# Fitting an antibody to a cadherin domain of Protocadherin-16

The surface we are looking at is a patch of beta strands and neighboring loops on a cadherin domain of human Protocadherin-16. It mixes hydrophobic side chains with polar groups and exposed backbone, and our binder, an antibody Fv, lies across it.

Here is the target: QAGSLDLQIDEEQPAGTLIGDISAGLPAGTAAPLMYFISAQEGSGVGTDLAIDEHSGVVRTARVLDREQRDRYRFTAVTPDGATVEVTVRVADINDHAPAF

And here is the starting binder: VH: EVQLVQSGAEVKKPGASVKVSCKASGYTFTKYLIHWVRQAPGQGLEWIGGIFPRYGATKYRQKFQGRVTMTADTSTSTVYMELSSLRSEDTAVYYCARLIVTKRNGFQKVYFDVWGQGTLVTVSS VL: DVQVTQSPSSLSASVGDRVTITCRSSQSNTDYRYEPYASWYLHKPGKAPQLLIYETSKRASGVPDRFSGSGSGTDFTLTISSLQPEDFATYYCMQVIDSQFTFGQGTKVEIK

Modelled complex:
């Protein structure tokens, strides 16, 4: 059983900023999972830039994100019984209010 | 019959790494998690972490985070556990075990039904 | 840190004795909706651990009916109603609390 979840976070937020919750992407009728197992490609930045609470499924920033360096993250969360959520985290451009001179 | 067969004993020096294998047979390898549990001399059982082979998806006990890596090779139905920066307290018998999930009242419950024979890893100067 | 304590740590018994082992966790799940449970394993030196009881009270396939499990909350019990020669081993309980697999320290059952 497979689900998907698209999340968004503005760039330049402090580390620890809430992004979302993996459980929102679980298929209907899925038994509440005890935990999540995470798969992401090496070099994707998921392990360094995101903090995923593998017990609760809560996703937060692990550092300040820079959209010009990386504008999205993808990972798969897997429950013990094999339900999956394909998670994409998009980094949105923050609207800087800079003076037009 | 469901079996988990592990690689042989290892002797390592402090600071080295060890990679233990666990070959599964008798079931659909990609559908079940394999976990690793160790027992140090005179101690009880200690959970290390687990892997879902189909996805290479992992979860590690926090005390091992950064020192343990688990991988799966679906072509050989084999999981591997690599433990780095070994210390004498890592001397233990390492077991792989298959995790079974049941569903009760909308919640999952888990247990280990089949275990490997164990691999002794000795860390000494 | 979740700890699971078994009592007793060891015992001496004769064939035919009733043996009771308890398993107590230091805390319960943060989310109370998760129903507590335990599983029990038998371990002999040089052999793989063997599942005896899952979901607190269910016997694994091939496990004799002299083994039974019970309990709730943080406290669980394994009972061997009439000890047999092949039952001399170390017994471990396991509880899963807040996604952490925690084993008890073990109970060694020895021949008297």

Binder residues carry H: for the heavy chain or L: for the light, and target residues have no prefix. Numbering runs sequentially along each chain, with no antibody scheme. All structures and binding effects here are computed estimates, and none is measured.

At the outset, CDR-H2 covers the strands around Phe37 and Val78, CDR-H3 reaches the loops bearing Ala32 and Asp81, and CDR-L3 meets Met35 and His55. Each round tries a swap on the running best.

## Round 1: L:S99L

Let's talk about L:S99L. It is predicted to hurt binding badly. In CDR-L3, the serine rests against Met35 and His55, and leucine reaches Leu34 as well. Some neighbors gain contacts too, but the heavy chain gives up contacts with Phe37, Ile38 and Ser39. Perhaps the extra bulk shifts the antibody off that strand. We keep the starting design.

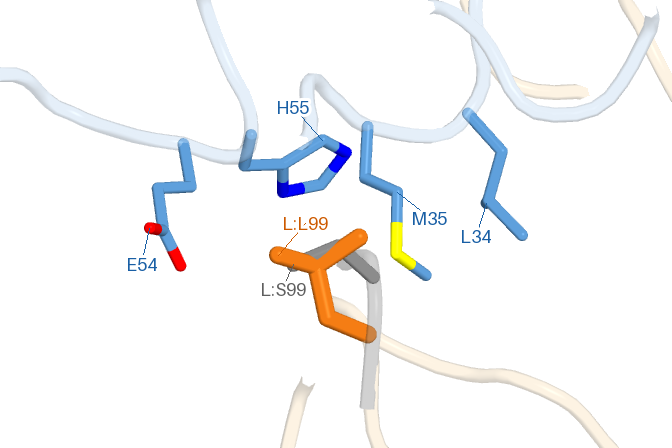
L:S99L, with the old side chain in gray, the new one in orange, and target residues Leu34, Met35, Glu54 and His55 in blue. These views use one predicted model apiece and draw its polar contacts as dashes; the text counts only contacts that most of the models share.

## Round 2: L:F101L

Following L:F101L, the modelled complex is more stable. Both side chains at this CDR-L3 position touch Met35, so look at the neighbors: L:Tyr34 now meets His55, L:Val96 meets Leu34, and L:Ser99 gains a backbone hydrogen bond to His55. A smaller hydrophobic residue may let the light chain settle closer. This becomes the running best.

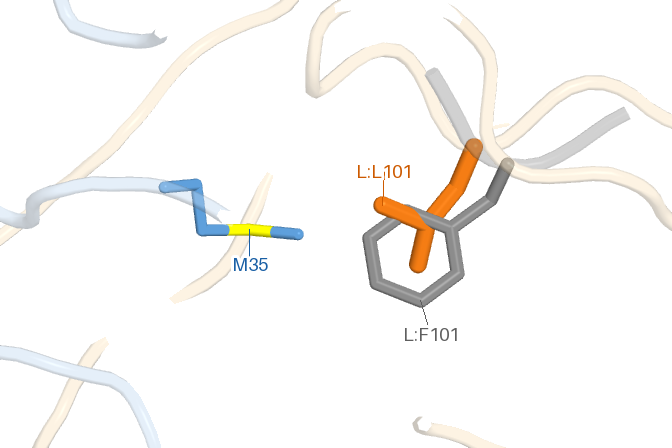
L:F101L beside the target's Met35.

## Round 3: L:L101V

If the binder undergoes L:L101V, its complex is expected to form less readily. Valine has no steady hold on Met35, and the backbone hydrogen bond between H:Gly106 and Ala32 also goes. Valine seems too short to reach the methionine, so leucine stays.

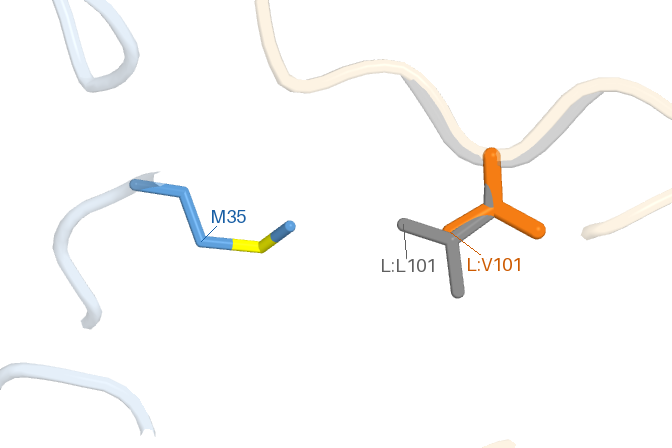
L:L101V with the target's Met35.

## Round 4: H:F52L

If H:F52L is engineered into this binder, the target is predicted to find it a far looser partner. The phenylalanine in CDR-H2 lies against Val78 and Gly82, and a flat ring plausibly suits the surface over a glycine. The leucine variant cannot be placed reliably, so we have no new contacts to compare. We keep phenylalanine.

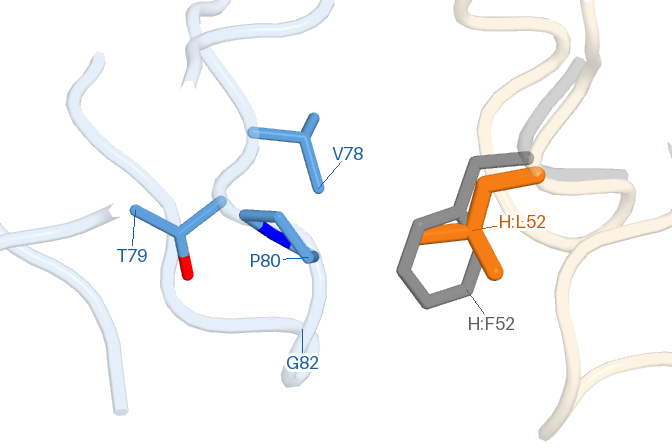
H:F52L near target residues Val78, Thr79, Pro80 and Gly82.

## Round 5: H:G50L

Let's talk about H:G50L. It sharply weakens predicted binding. Glycine in CDR-H2 only grazes Phe37, while leucine presses against it. But H:His35 loses Phe37, H:Ala57 loses Ile38, and H:Tyr55 loses its backbone hydrogen bond to Ser39. The leucine probably acts as a wedge, and glycine stays.

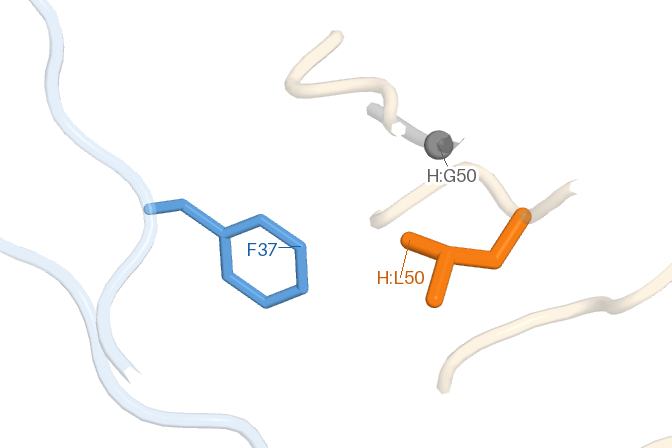
H:G50L next to the target's Phe37.

## Round 6: H:V110A

Following H:V110A, the computed complex is much less stable. This CDR-H3 valine sits against Leu34, which alanine hardly reaches. L:Val96 also loses Leu34, and H:Gly106 loses its bond to Ala32. Although H:Gln108 now touches Leu34, trimming the valine appears to undo a small hydrophobic cluster. We keep valine.

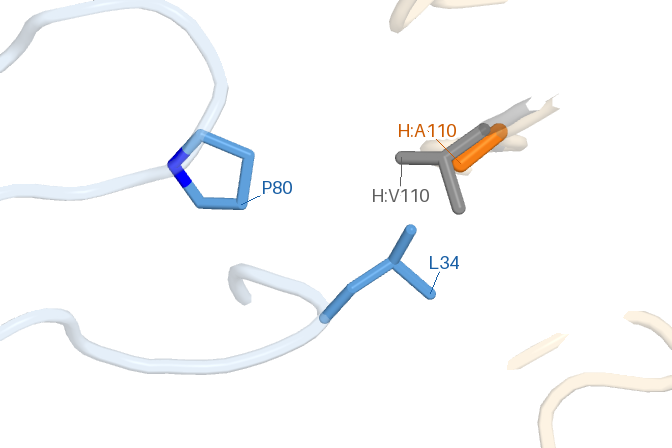
H:V110A with target residues Leu34 and Pro80.

## Round 7: H:Q108H

If the binder undergoes H:Q108H, we expect its complex to form far less readily. The CDR-H3 glutamine touches Pro33 and hydrogen-bonds to Asp81. Histidine does both, leans on Asp81 and adds a backbone bond to Ala32. Elsewhere, though, H:Val110 loses Leu34, L:Leu101 loses Met35, and L:Ser99 loses its bond to His55. Those losses likely outweigh the local gains, and glutamine stays.

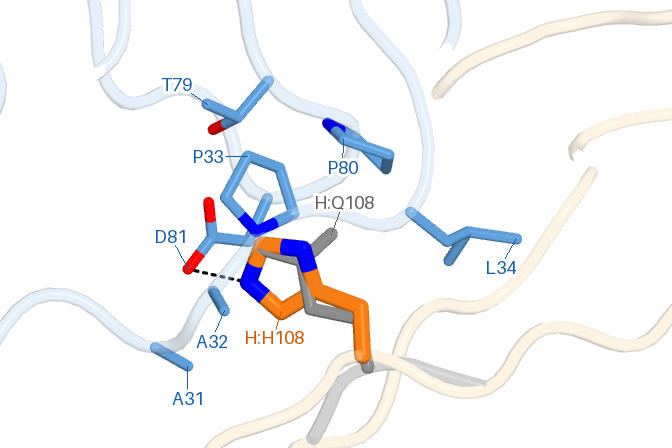
H:Q108H among target residues including Ala32, Pro33, Leu34 and Asp81.

## Round 8: H:K103Y

With H:K103Y engineered in, the binder is a looser partner in the prediction. This CDR-H3 lysine forms a salt bridge with Asp81. Tyrosine still touches the aspartate but offers a neutral hydrogen bond, and H:Gly106 loses its bond to Ala32. The positive charge seems useful, and we keep lysine.

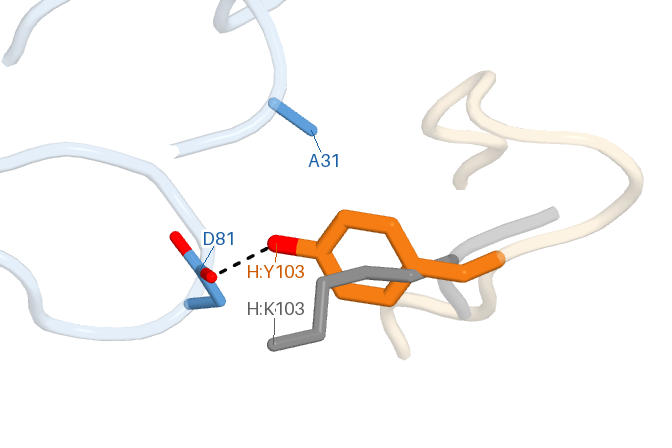
H:K103Y beside target residues Ala31 and Asp81.

## Round 9: H:Y55Q

Let's talk about H:Y55Q. It is predicted to help binding. In CDR-H2, glutamine preserves the tyrosine's backbone hydrogen bond to Ser39 and its contact with Val78. Where the ring simply rests on Thr84, the amide hydrogen-bonds to it, which may better satisfy that polar residue. Although H:Gly106 loses its bond to Ala32, this swap joins L:F101L in the running best.

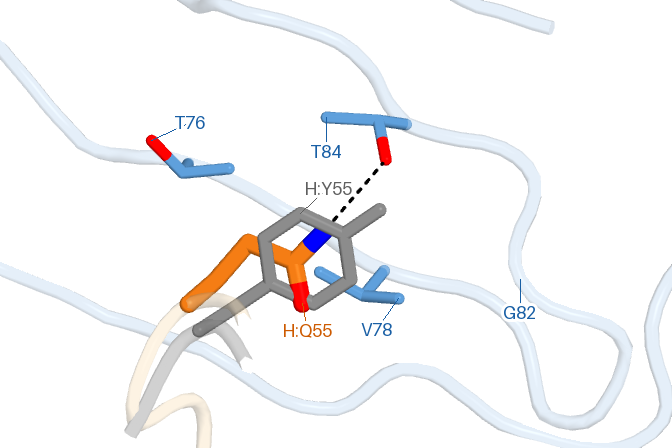
H:Y55Q with target residues Thr76, Val78, Gly82 and Thr84.

## Round 10: H:K103H

Following H:K103H, the modelled complex is less stable. Histidine touches Asp81 and hydrogen-bonds to it, but the salt bridge is gone. Histidine is mostly uncharged at neutral pH, so, like tyrosine, it suggests that this position prefers a full charge. Lysine stays.

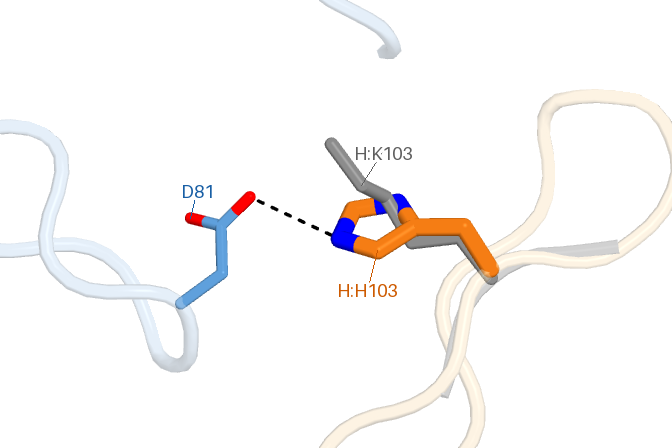
H:K103H beside the target's Asp81.

## Round 11: H:Q108Y

If the binder undergoes H:Q108Y, its complex is expected to form about as readily. In the running best, glutamine now touches Leu34 and hydrogen-bonds to its backbone. Tyrosine instead lies against Pro33, Pro80 and Asp81, hydrogen-bonding to the last. Meanwhile, H:Lys103 loses its salt bridge and H:Gln55 its bond to Thr84. Gains and losses seem to cancel, perhaps because tyrosine, unlike histidine, spares the hydrophobic contacts of H:Val110 and L:Leu101. We keep glutamine.

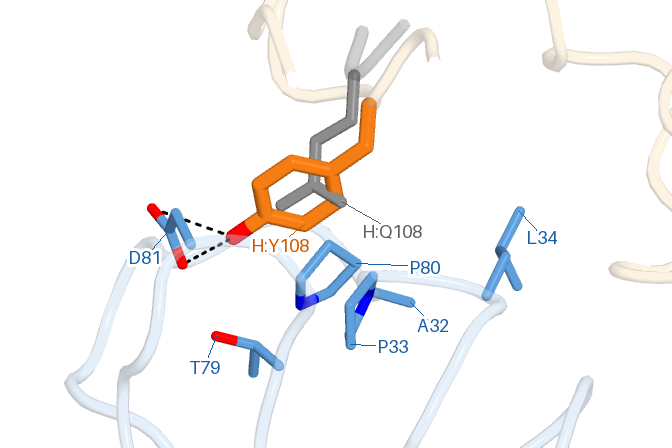
H:Q108Y among target residues including Pro33, Leu34, Pro80 and Asp81.

## Round 12: H:Q55F

If H:Q55F is engineered in, the target is predicted to find a looser partner. Phenylalanine retains the Ser39 and Val78 interactions, but its ring can only rest against Thr84. With both aromatic residues trailing glutamine, the hydrogen bond to Thr84 looks like the advantage. Glutamine stays.

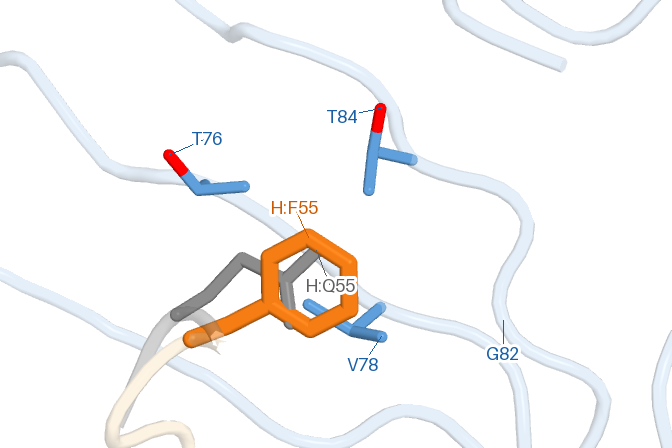
H:Q55F near target residues Thr76, Val78, Gly82 and Thr84.

## Round 13: H:F52D

Let's talk about H:F52D. It hurts predicted binding severely, and no trustworthy arrangement of the complex emerges. Aspartate removes the ring covering Val78 and Gly82 and would put a charge against a nonpolar surface, presumably at a high cost in lost hydration. We keep phenylalanine.

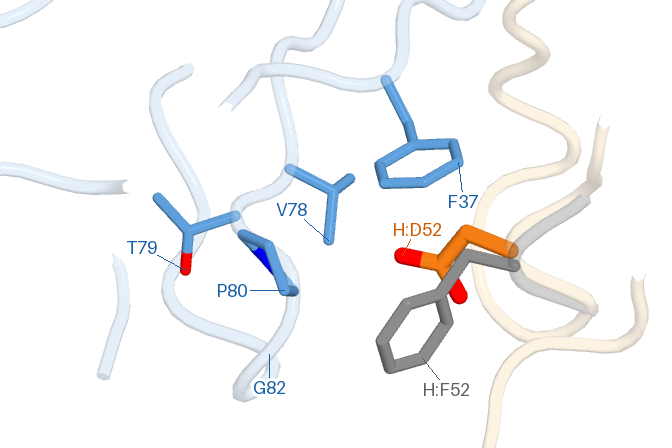
H:F52D laid onto the earlier design's pose, with target residues including Phe37, Val78 and Gly82.

## Round 14: L:D98Y

Following L:D98Y, the computed complex is more stable. Both residues at this CDR-L3 position touch His55, and across the interface H:Gln108 picks up Pro33. Tyrosine may give the histidine ring a broader surface to lie on, though the contacts alone don't settle the reason. We carry this swap forward.

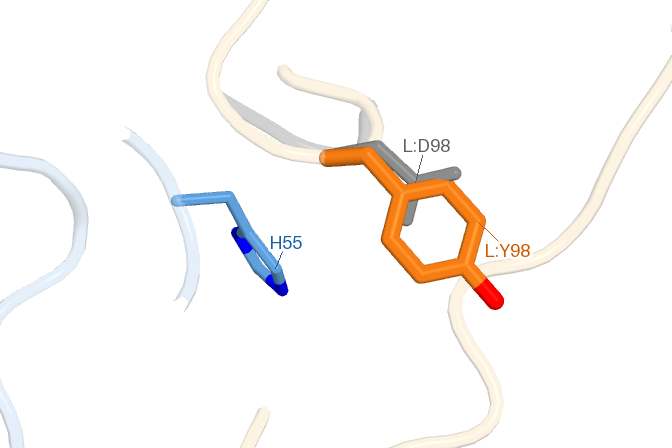
L:D98Y beside the target's His55.

## Round 15: H:A57Y

If the binder undergoes H:A57Y, its complex is predicted to form much less readily. This CDR-H2 alanine nestles among Phe37, Ile38, Ser39 and Val78. With tyrosine, the binder's placement becomes uncertain, probably because the space cannot take a ring. Alanine stays.

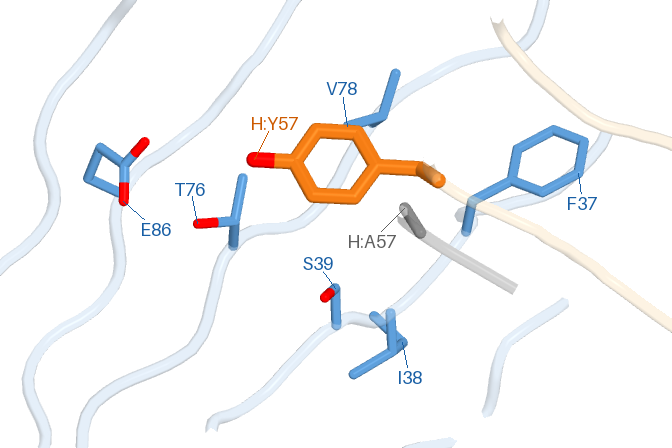
H:A57Y among target residues including Phe37, Ile38, Ser39 and Val78.

## Round 16: H:A57K

Engineer in H:A57K, and we expect the target to find a far looser partner. Again we have no dependable structure to read. Lysine is flexible, yet it fares poorly too, which points to size as the shared problem in alanine's niche. Burying a charge may add to it. We keep alanine.

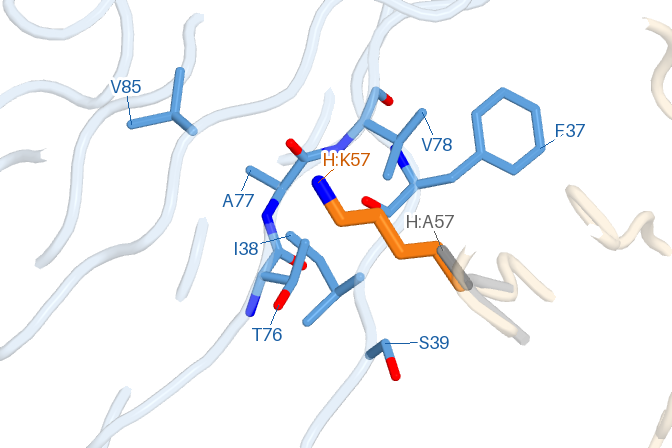
H:A57K superimposed on the earlier design's pose, with target residues including Phe37, Ile38, Ser39 and Val78.

## Round 17: L:N29Q

Let's talk about L:N29Q. It leaves predicted binding about the same. The CDR-L1 asparagine only brushes His55, and glutamine makes no lasting contact with the target, so little seems to be at stake here. The running best is unchanged.

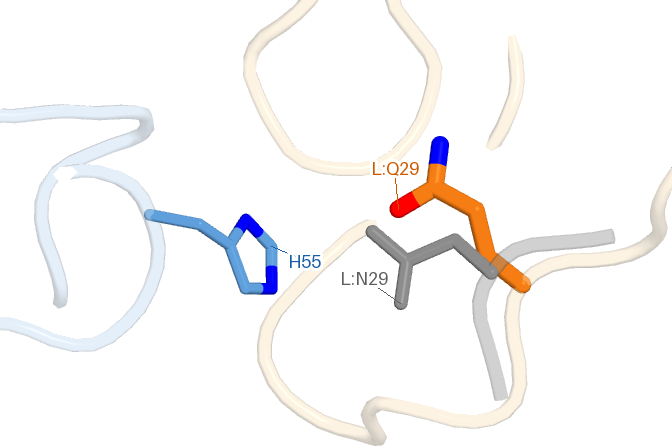
L:N29Q with the target's His55.

## L:F101L, H:Y55Q and L:D98Y together

The overall best design carries these three swaps. It is predicted to bind far better than the start, and its interface is modelled with confidence.

Here is its sequence: VH: EVQLVQSGAEVKKPGASVKVSCKASGYTFTKYLIHWVRQAPGQGLEWIGGIFPRQGATKYRQKFQGRVTMTADTSTSTVYMELSSLRSEDTAVYYCARLIVTKRNGFQKVYFDVWGQGTLVTVSS VL: DVQVTQSPSSLSASVGDRVTITCRSSQSNTDYRYEPYASWYLHKPGKAPQLLIYETSKRASGVPDRFSGSGSGTDFTLTISSLQPEDFATYYCMQVIYSQLTFGQGTKVEIK

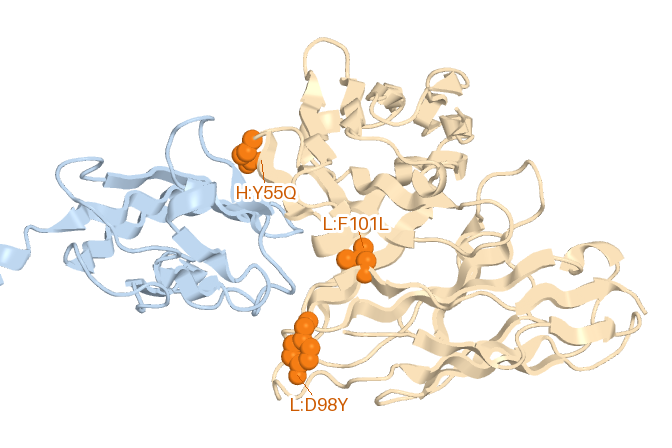
The whole final complex, with the target in pale blue, the binder in pale orange, and the side chains changed by L:F101L, H:Y55Q and L:D98Y as orange spheres.

So what does this target want? Along the strands, the predictions favor a close fit to CDR-H2: tiny residues at H:Gly50 and H:Ala57, an aromatic ring at H:Phe52 over Val78 and Gly82, and an amide at H:Gln55 for Thr84. H:Leu33, H:His35, H:Thr58 and H:Lys59 also hold the strand around Phe37, though no swap tests them.

Over the loops, they favor medium-sized hydrophobic side chains, H:Val110 for Leu34 and L:Leu101 for Met35. They also favor a positive charge at H:Lys103 facing Asp81, glutamine or tyrosine at H:108, and an aromatic L:Tyr98 with a small L:Ser99 beside His55.

They argue against crowding the small positions, giving up the ring at H:Phe52, shortening H:Val110 or L:Leu101, and neutralizing H:Lys103. And when a swap adds local contacts, check the rest of the interface, because predicted binding can still fall if the antibody loses its hold on Leu34, Met35 or the Phe37 strand.